Designing a minibinder against DsbA

The binder covers the surface around the active-site cysteines of DsbA, a thiol:disulfide interchange protein from Bordetella parapertussis. This surface is mostly loops and helices, with exposed aromatic rings, accessible backbone groups and several charged side chains.

Target sequence: QGAQQYVNINPPMPSDTPGKIEVLEFFAYTCPHCAAIEPMVEDWAKTAPQDVVLKQVPIAFNAGMKPLQQLYYTLQALERPDLHPKVFTAIHTERKRLFDKKAMGEWAASQGVDRAKFDSVFDSFSVQTQVQRASQLAEAAHIDGTPAFAVGGRYMTSPVLAGNDYAGALKVVDQLIVQSRK

The starting minibinder, 72 residues long: MKFTEERAEELAERLFRRLKGERVEISAYHFDEETGRAYLFPHESRPGGKVSSAAGVTEEEVLRELREFIER

This is the structural model for those sequences.
Amino acid sequence: QGAQQYVNINPPMPSDTPGKIEVLEFFAYTCPHCAAIEPMVEDWAKTAPQDVVLKQVPIAFNAGMKPLQQLYYTLQALERPDLHPKVFTAIHTERKRLFDKKAMGEWAASQGVDRAKFDSVFDSFSVQTQVQRASQLAEAAHIDGTPAFAVGGRYMTSPVLAGNDYAGALKVVDQLIVQSRK
Amino acid sequence: MKFTEERAEELAERLFRRLKGERVEISAYHFDEETGRAYLFPHESRPGGKVSSAAGVTEEEVLRELREFIER
Repeated sequence: QGAQQYVNINPPMPSDTPGKIEVLEFFAYTCPHCAAIEPMVEDWAKTAPQDVVLKQVPIAFNAGMKPLQQLYYTLQALERPDLHPKVFTAIHTERKRLFDKKAMGEWAASQGVDRAKFDSVFDSFSVQTQVQRASQLAEAAHIDGTPAFAVGGRYMTSPVLAGNDYAGALKVVDQLIVQSRK
Repeated sequence: MKFTEERAEELAERLFRRLKGERVEISAYHFDEETGRAYLFPHESRPGGKVSSAAGVTEEEVLRELREFIER
């Protein structure tokens, strides 16, 4: 009791969004806890204050997870963020093996994405740059599990720190947003 | 002995059953036919816990990486 429900990030992370408080959600598509929290994060984002921006950061703790980072950024670049929660469903509920470019491209095509565009963007310099940035952010925030949330580049919390509770983690994020304004 | 898709699936199913309910579970697997590599995707059961992959062309390699994840 009385244990602090966040840790400080030292040194603080620089912001990519001047004038706003960045909330970074570190996630992995293979993580069932990330799949479970996703609907809550979506609902939370719908009511986030205008001075707050959510950025989702796909992690790779080893090379086998890199294609999953590429998938996230590819879908974002193709303006299909609606497919993000469907990747979780495809992996965890439908048990699809979406772990290499070919499988991911076939799945994206089944969701109405132009296959040639998918393939081109997946291997693009832009996606590679974003993947490298995602890994740098995870390292700077000392992320060792998912989901985890960095707030304002200064604080990190997670369901573990928030009492092993998904909704609790988002309540701590709200508290840290207020703290970041001070 | 190198993986076939069948051997990778058999390993994954065995580990899924054996680890179910434990501190570390397996959430997914993948076999890459071009490289002959199998991948397991372990995760800690608690929310916000560690996640990773364990990979190799032989069962021994994959189990070594999985054991390292479990022991950390």

All structures and changes in binding described here come from a computer's assessment of predicted interfaces, and none is measured. Each trial makes one or more swaps in the parent sequence, meaning the best design so far. DsbA residues are marked as the target's, and all others belong to the binder.

Trial 1. H30V is predicted to bind far more weakly. In the parent sequence, His30 on the first strand rests against target Phe99 and Asp100 and hydrogen bonds to the aspartate. Valine is shorter and its side chain cannot make that bond, which may be why the binder can no longer be placed reliably.

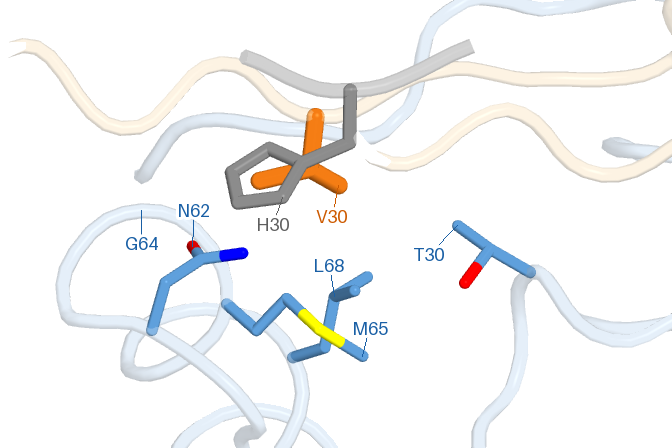
H30V near target Thr30, Asn62 and Met65, with the old binder overlaid on the new pose (old side chain gray, new orange, target residues blue). Here and below, any dashes link polar atoms that lie close in one sampled model; some don't hold up in repeat predictions, and the text doesn't count them.

Trial 2. S52A leaves predicted affinity about the same. Ser52, on the third strand, hydrogen bonds to target Asn62, whereas alanine only grazes target Asn62 and Met65. The bond therefore seems dispensable, but removing it gains nothing, and serine stays.

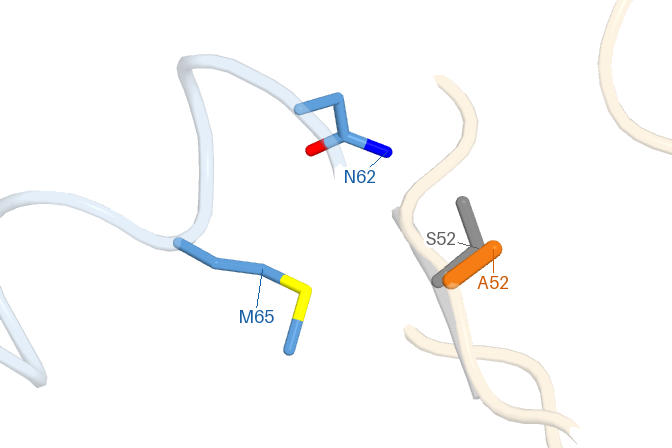
S52A beside target Asn62 and Met65.

Trial 3. S52N probably lowers predicted affinity. Asparagine loses the bond to target Asn62 and just brushes target Phe61. Elsewhere, target Arg97 changes its salt-bridge partner from Glu5 to Glu13 and loses its hydrogen bond with Tyr29, while Lys50 gains a salt bridge to target Asp144. These mixed changes offer no single explanation.

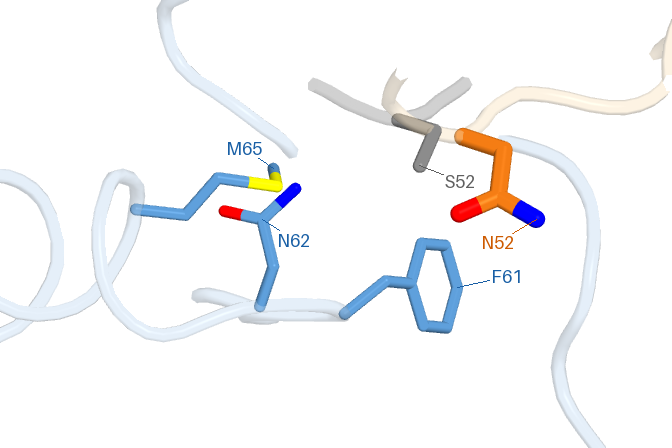
S52N with target Phe61, Asn62 and Met65.

Trial 4. H30K/H43F/S53D/V57K is predicted to destabilize the complex severely. Three swaps alter interface residues: His30 at target Phe99 and Asp100, His43 against target Pro32, and Ser53, which hydrogen bonds to target Asn62. Val57 has no lasting contact. The variant has no dependable bound structure, and the blame cannot be divided among its swaps.

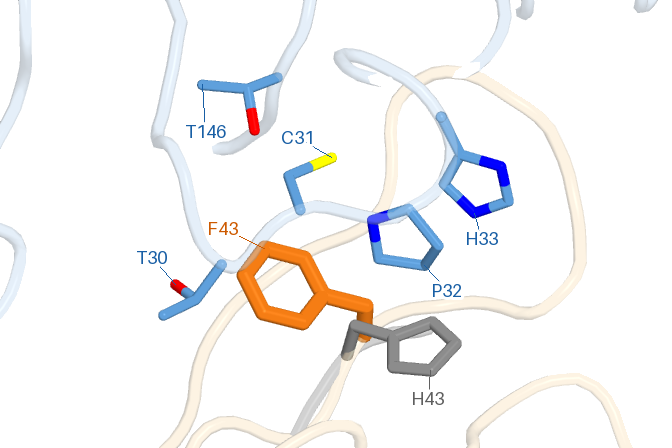
H43F among target Thr30, Cys31, Pro32, His33 and Thr146.

Trial 5. With K50E, predicted affinity is far lower. Lys50 sits in the loop before the third strand, against target Asp144. Glutamate would bring a negative charge to an already negative spot, so repulsion is a reasonable inference, although the new complex is too uncertain to show it.

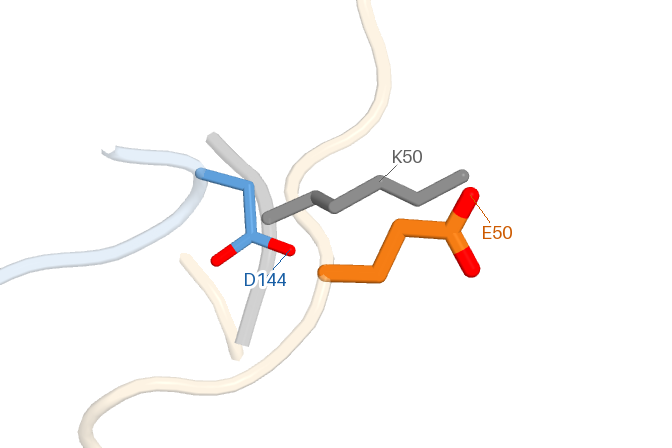
K50E near target Asp144, with the old binder overlaid on the new pose.

Trial 6. H43F is predicted to bind more tightly. His43, on the second strand, lies against target Pro32, and phenylalanine keeps that contact while also reaching target His33. These two target residues separate the active-site cysteines, and a larger, less polar ring plausibly covers them better. Phe43 enters the parent sequence, showing that a useful swap can be hidden in a poor combination such as trial 4.

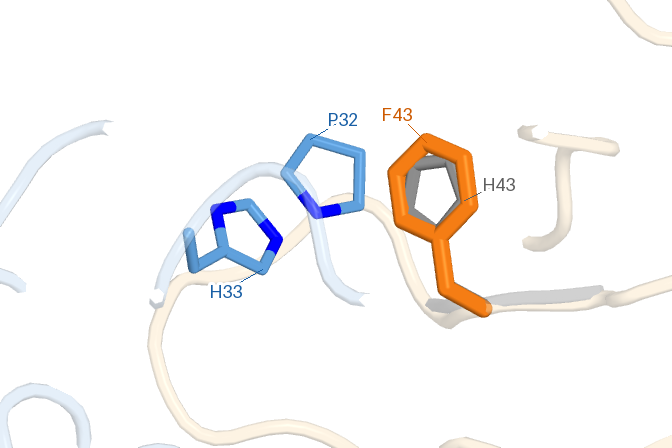
H43F beside target Pro32 and His33.

Trial 7. K50R is expected to make little difference. In the current parent sequence, Lys50 only skims target Asp144 and Gly145, and arginine does the same. Charge and contact are both conserved, which fits the result, and the swap is not kept.

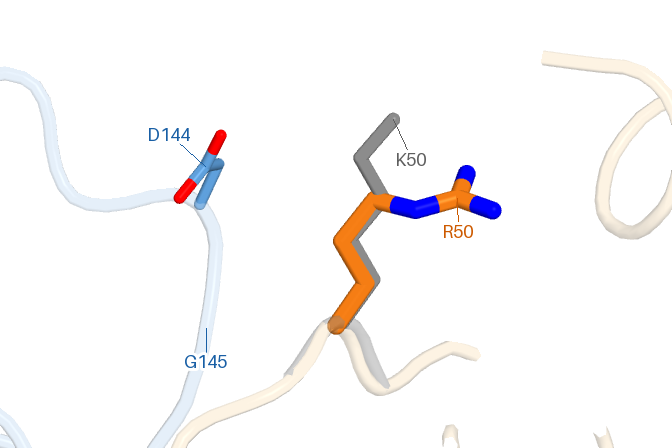
K50R beside target Asp144 and Gly145.

Trial 8. S52N, now alongside Phe43, is predicted to bind more weakly. The hydrogen bond to target Asn62 gives way to glancing contacts. Pro47 also loses its packing against target His33 and Pro159 and its backbone bond to target Val160. Since alanine gives up the same Ser52 bond without penalty, the disturbed loop may matter more.

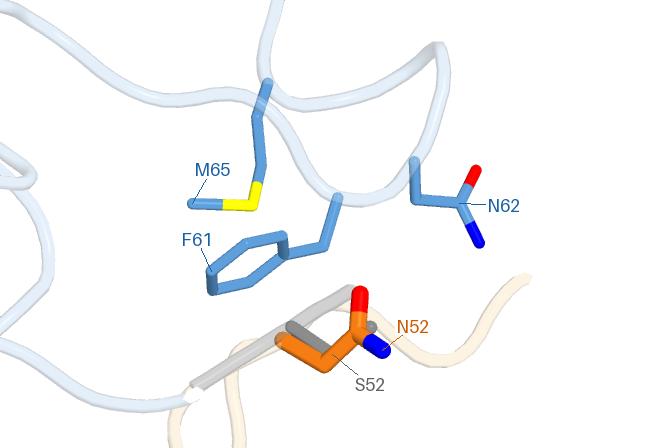
S52N near target Phe61, Asn62 and Met65.

Trial 9. E22K/K50R/S52N/A55S is predicted to stabilize the complex slightly. Arg50 settles against target Asp144, and Asn52 packs against target Phe61 in place of serine's bond to target Asn62. Positions 22 and 55 make no steady contact before or after. Neither K50R nor S52N is expected to help alone, so the gain may come from their pairing or from the other swaps. All four are carried forward.

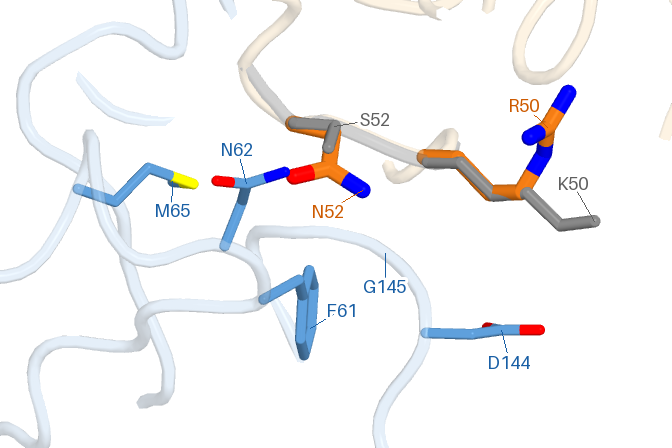
S52N and K50R with target Phe61, Asn62, Met65, Asp144 and Gly145.

Trial 10. A28N/H30K/R50P/S53D is expected to hurt badly. Asn28 gains a hydrogen bond to target Arg97, Lys30 gains one to the backbone of target Phe99, and Pro50 still meets target Asp144. However, Asp53 loses serine's bonds to target Asn62, Phe43 leaves target His33, and Arg46 loses its backbone bond to that histidine. The losses apparently outweigh the new bonds, though no single swap is isolated.

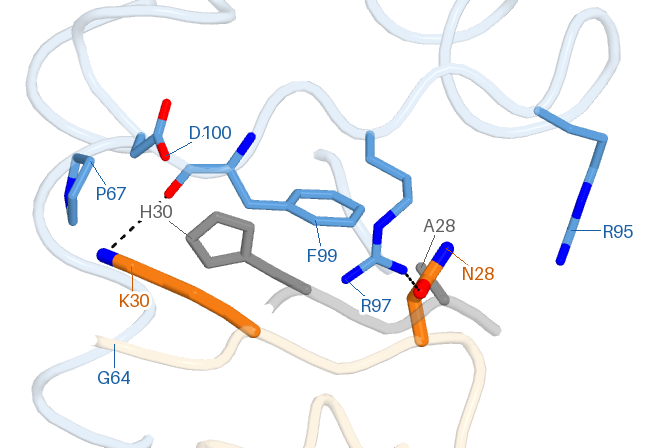
H30K and A28N near target Arg95, Arg97, Phe99 and Asp100.

Trial 11. Predicted affinity falls steeply with R37E. Arg37, on the second strand, has no steady contact with the target, yet the variant cannot be positioned with confidence. The contacts do not explain this, although reversing a charge might disturb the binder's own fold.

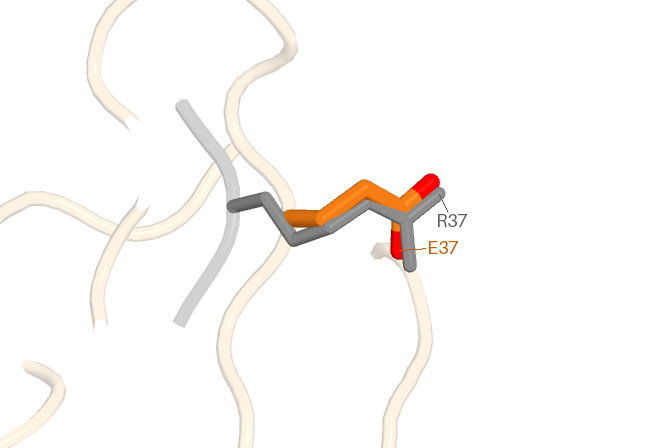
R37E, with no target residue close enough to draw.

Trial 12. H30K/F41V/R46V/N52R is predicted to bind much more weakly, and no trustworthy complex emerges. In the parent sequence, Phe41 covers target Thr30 and Phe99, and Arg46 lies on target Val160, so valines could leave gaps there. The other swaps put long, positive side chains beside target Phe99 and Phe61. Any of these changes could contribute.

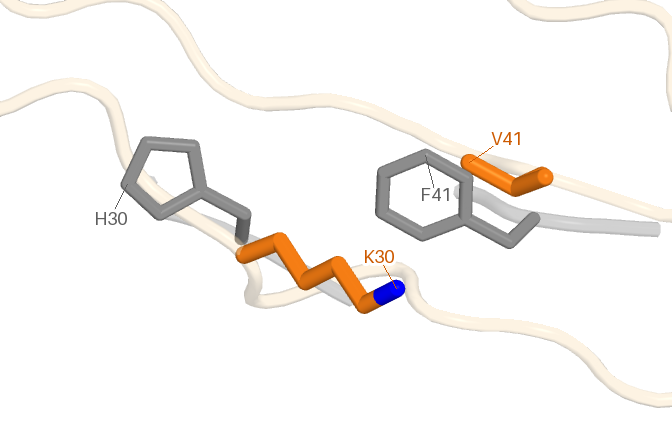
F41V and H30K, with the old binder overlaid on the new pose and no target residue close enough to draw.

Trial 13. S27V lowers predicted affinity slightly. Ser27, on the first strand, hydrogen bonds to the backbone of target Thr30 and touches target Pro32. Valine instead packs against target Thr30 and bonds through its backbone to target Arg95, while Phe43 slips off target His33. A small hydroxyl group seems the better match for this exposed backbone.

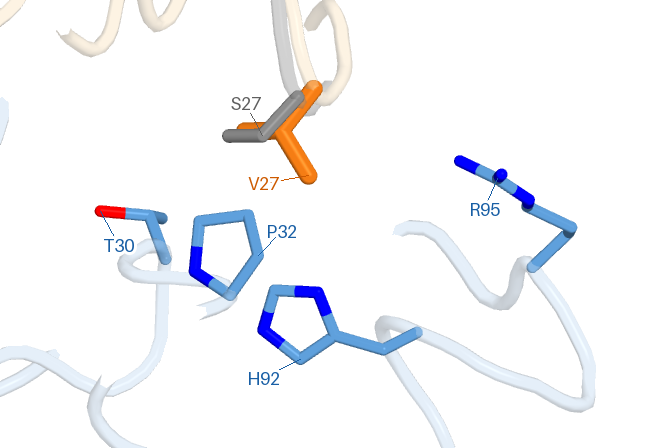
S27V with target Thr30, Pro32, His92 and Arg95.

Trial 14. P42V is expected to help slightly. Neither residue makes steady contact with the target, but Val51 gains a backbone hydrogen bond to target Asp144, while Ser53 loses its backbone bond to target Asn62. Valine generally suits a strand better than proline, so the benefit may come indirectly through the shape of the second strand. Val42 joins the parent sequence.

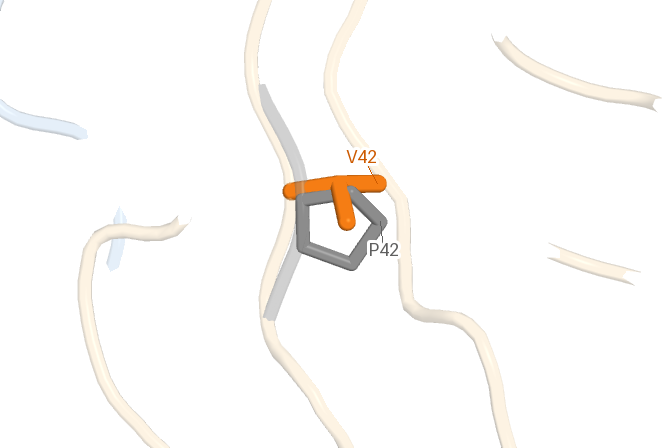
P42V, with no target residue within drawing range.

Trial 15. S45L is predicted to bind about as tightly as the parent sequence. This loop position bonds to target His33 through its backbone, which leucine can do as well as serine. Neighboring contacts shift, with Pro47 reaching target His33 as Phe43 leaves it. Serine is retained.

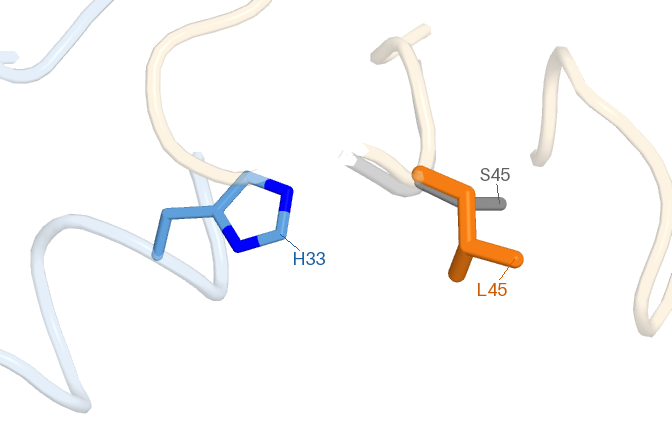
S45L beside target His33.

Trial 16. R46S/R50E/V51L/N52A is predicted to destabilize the complex greatly. Ser46 keeps the backbone bond to target His33 but no longer reaches target Val160, and Ala52 lacks the bond that Asn52 now makes to target Asn62. Leu51 preserves valine's contacts. Glu50 puts like charges together at target Asp144, and Gly49 loses its backbone bond to target Thr146. Given trial 5, repulsion is a likely contributor.

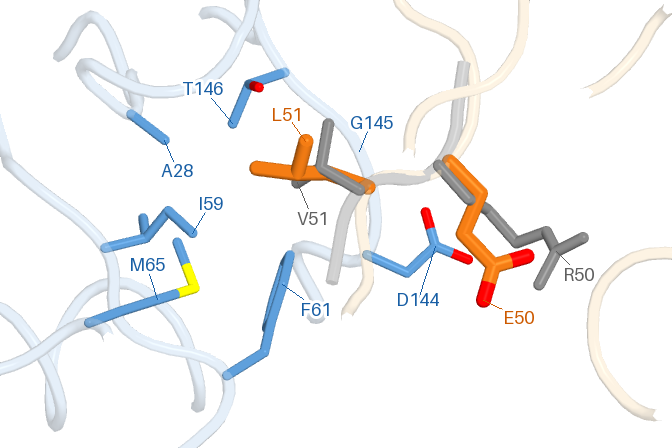
V51L and R50E near target Phe61, Asp144 and Thr146.

Trial 17. For H30Y/L40I/R50E/V51L, predicted affinity is far lower. Tyr30 keeps histidine's packing and hydrogen bonds to target Asp100, Leu51 retains valine's partners, and position 40 stays off the interface. Again Glu50 lies close to target Asp144, and the bond between Gly49 and target Thr146 disappears. The repetition strengthens the case against glutamate without clearing the other swaps.

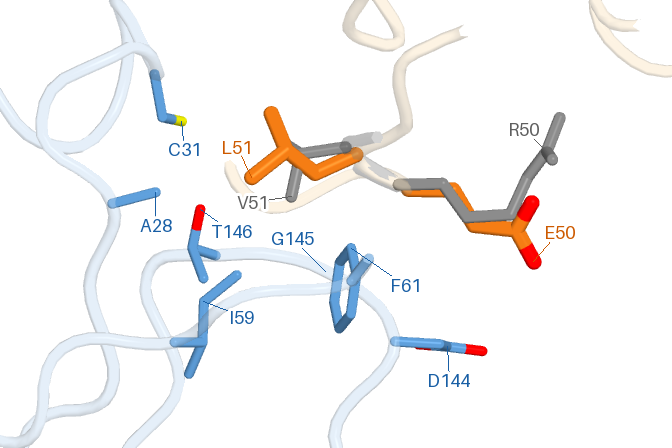
V51L and R50E near target Cys31, Phe61, Asp144 and Thr146.

Trial 18. V51M is expected neither to help nor to hurt, and is not kept. Val51, on the third strand, sits against target Cys31 and Phe61. Methionine keeps the phenylalanine contact and the backbone bond to target Asp144, but trades the cysteine for target Ala28 and Met65. This nonpolar patch seems to accept more than one shape.

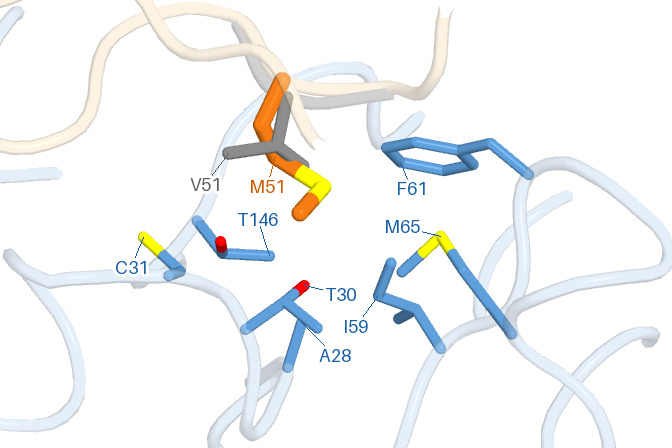
V51M among target Ala28, Cys31, Phe61 and Met65.

Trial 19. R50P leaves predicted affinity essentially unchanged, so arginine stays. Proline makes only light contact with target Asp144 and Gly145, where arginine packs against the aspartate. Gly48 regains a backbone bond to target Thr146, while Arg46 leaves target Val160. A positive charge at position 50 thus appears optional.

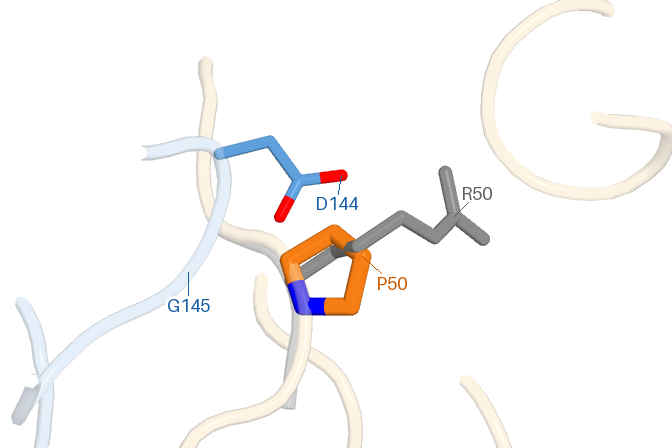
R50P beside target Asp144 and Gly145.

The best design is the one from trial 14. It carries E22K/P42V/H43F/K50R/S52N/A55S, has a confidently modelled interface, and is predicted to bind far more tightly than the starting design.

Final sequence: MKFTEERAEELAERLFRRLKGKRVEISAYHFDEETGRAYLFVFESRPGGRVNSASGVTEEEVLRELREFIER

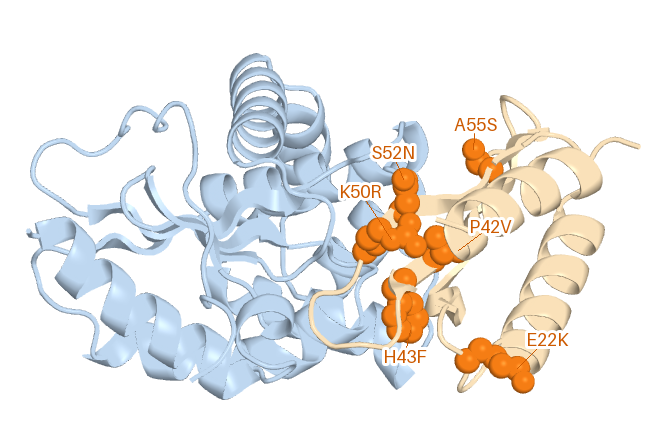
The final complex, with the target pale blue, the binder pale orange and side chains that differ from the start as orange spheres.

The predictions favor a binder that covers the active-site region with nonpolar side chains. The clearest gain is phenylalanine at position 43, over target Pro32 and His33. Valine or methionine serves at position 51, against target Phe61. Phe41 and His30 both meet target Phe99. Phe41 is never tested alone, but valine at position 30 is strongly disfavored.

Hydrogen bonds surround this packing. Serine is slightly preferred to valine at position 27, and Ser53 bonds to target Asn62, while the effect of asparagine at position 52 depends on context. Residues 44 to 51 use their backbone to engage target His33, Val160, Thr146 and Asp144, and a strand-friendly valine at position 42 may support that arrangement.

Position 50 accepts lysine, arginine or proline, but the predictions argue against glutamate there, beside target Asp144. They also argue against reversing the charge of Arg37, even though it makes no steady contact with the target.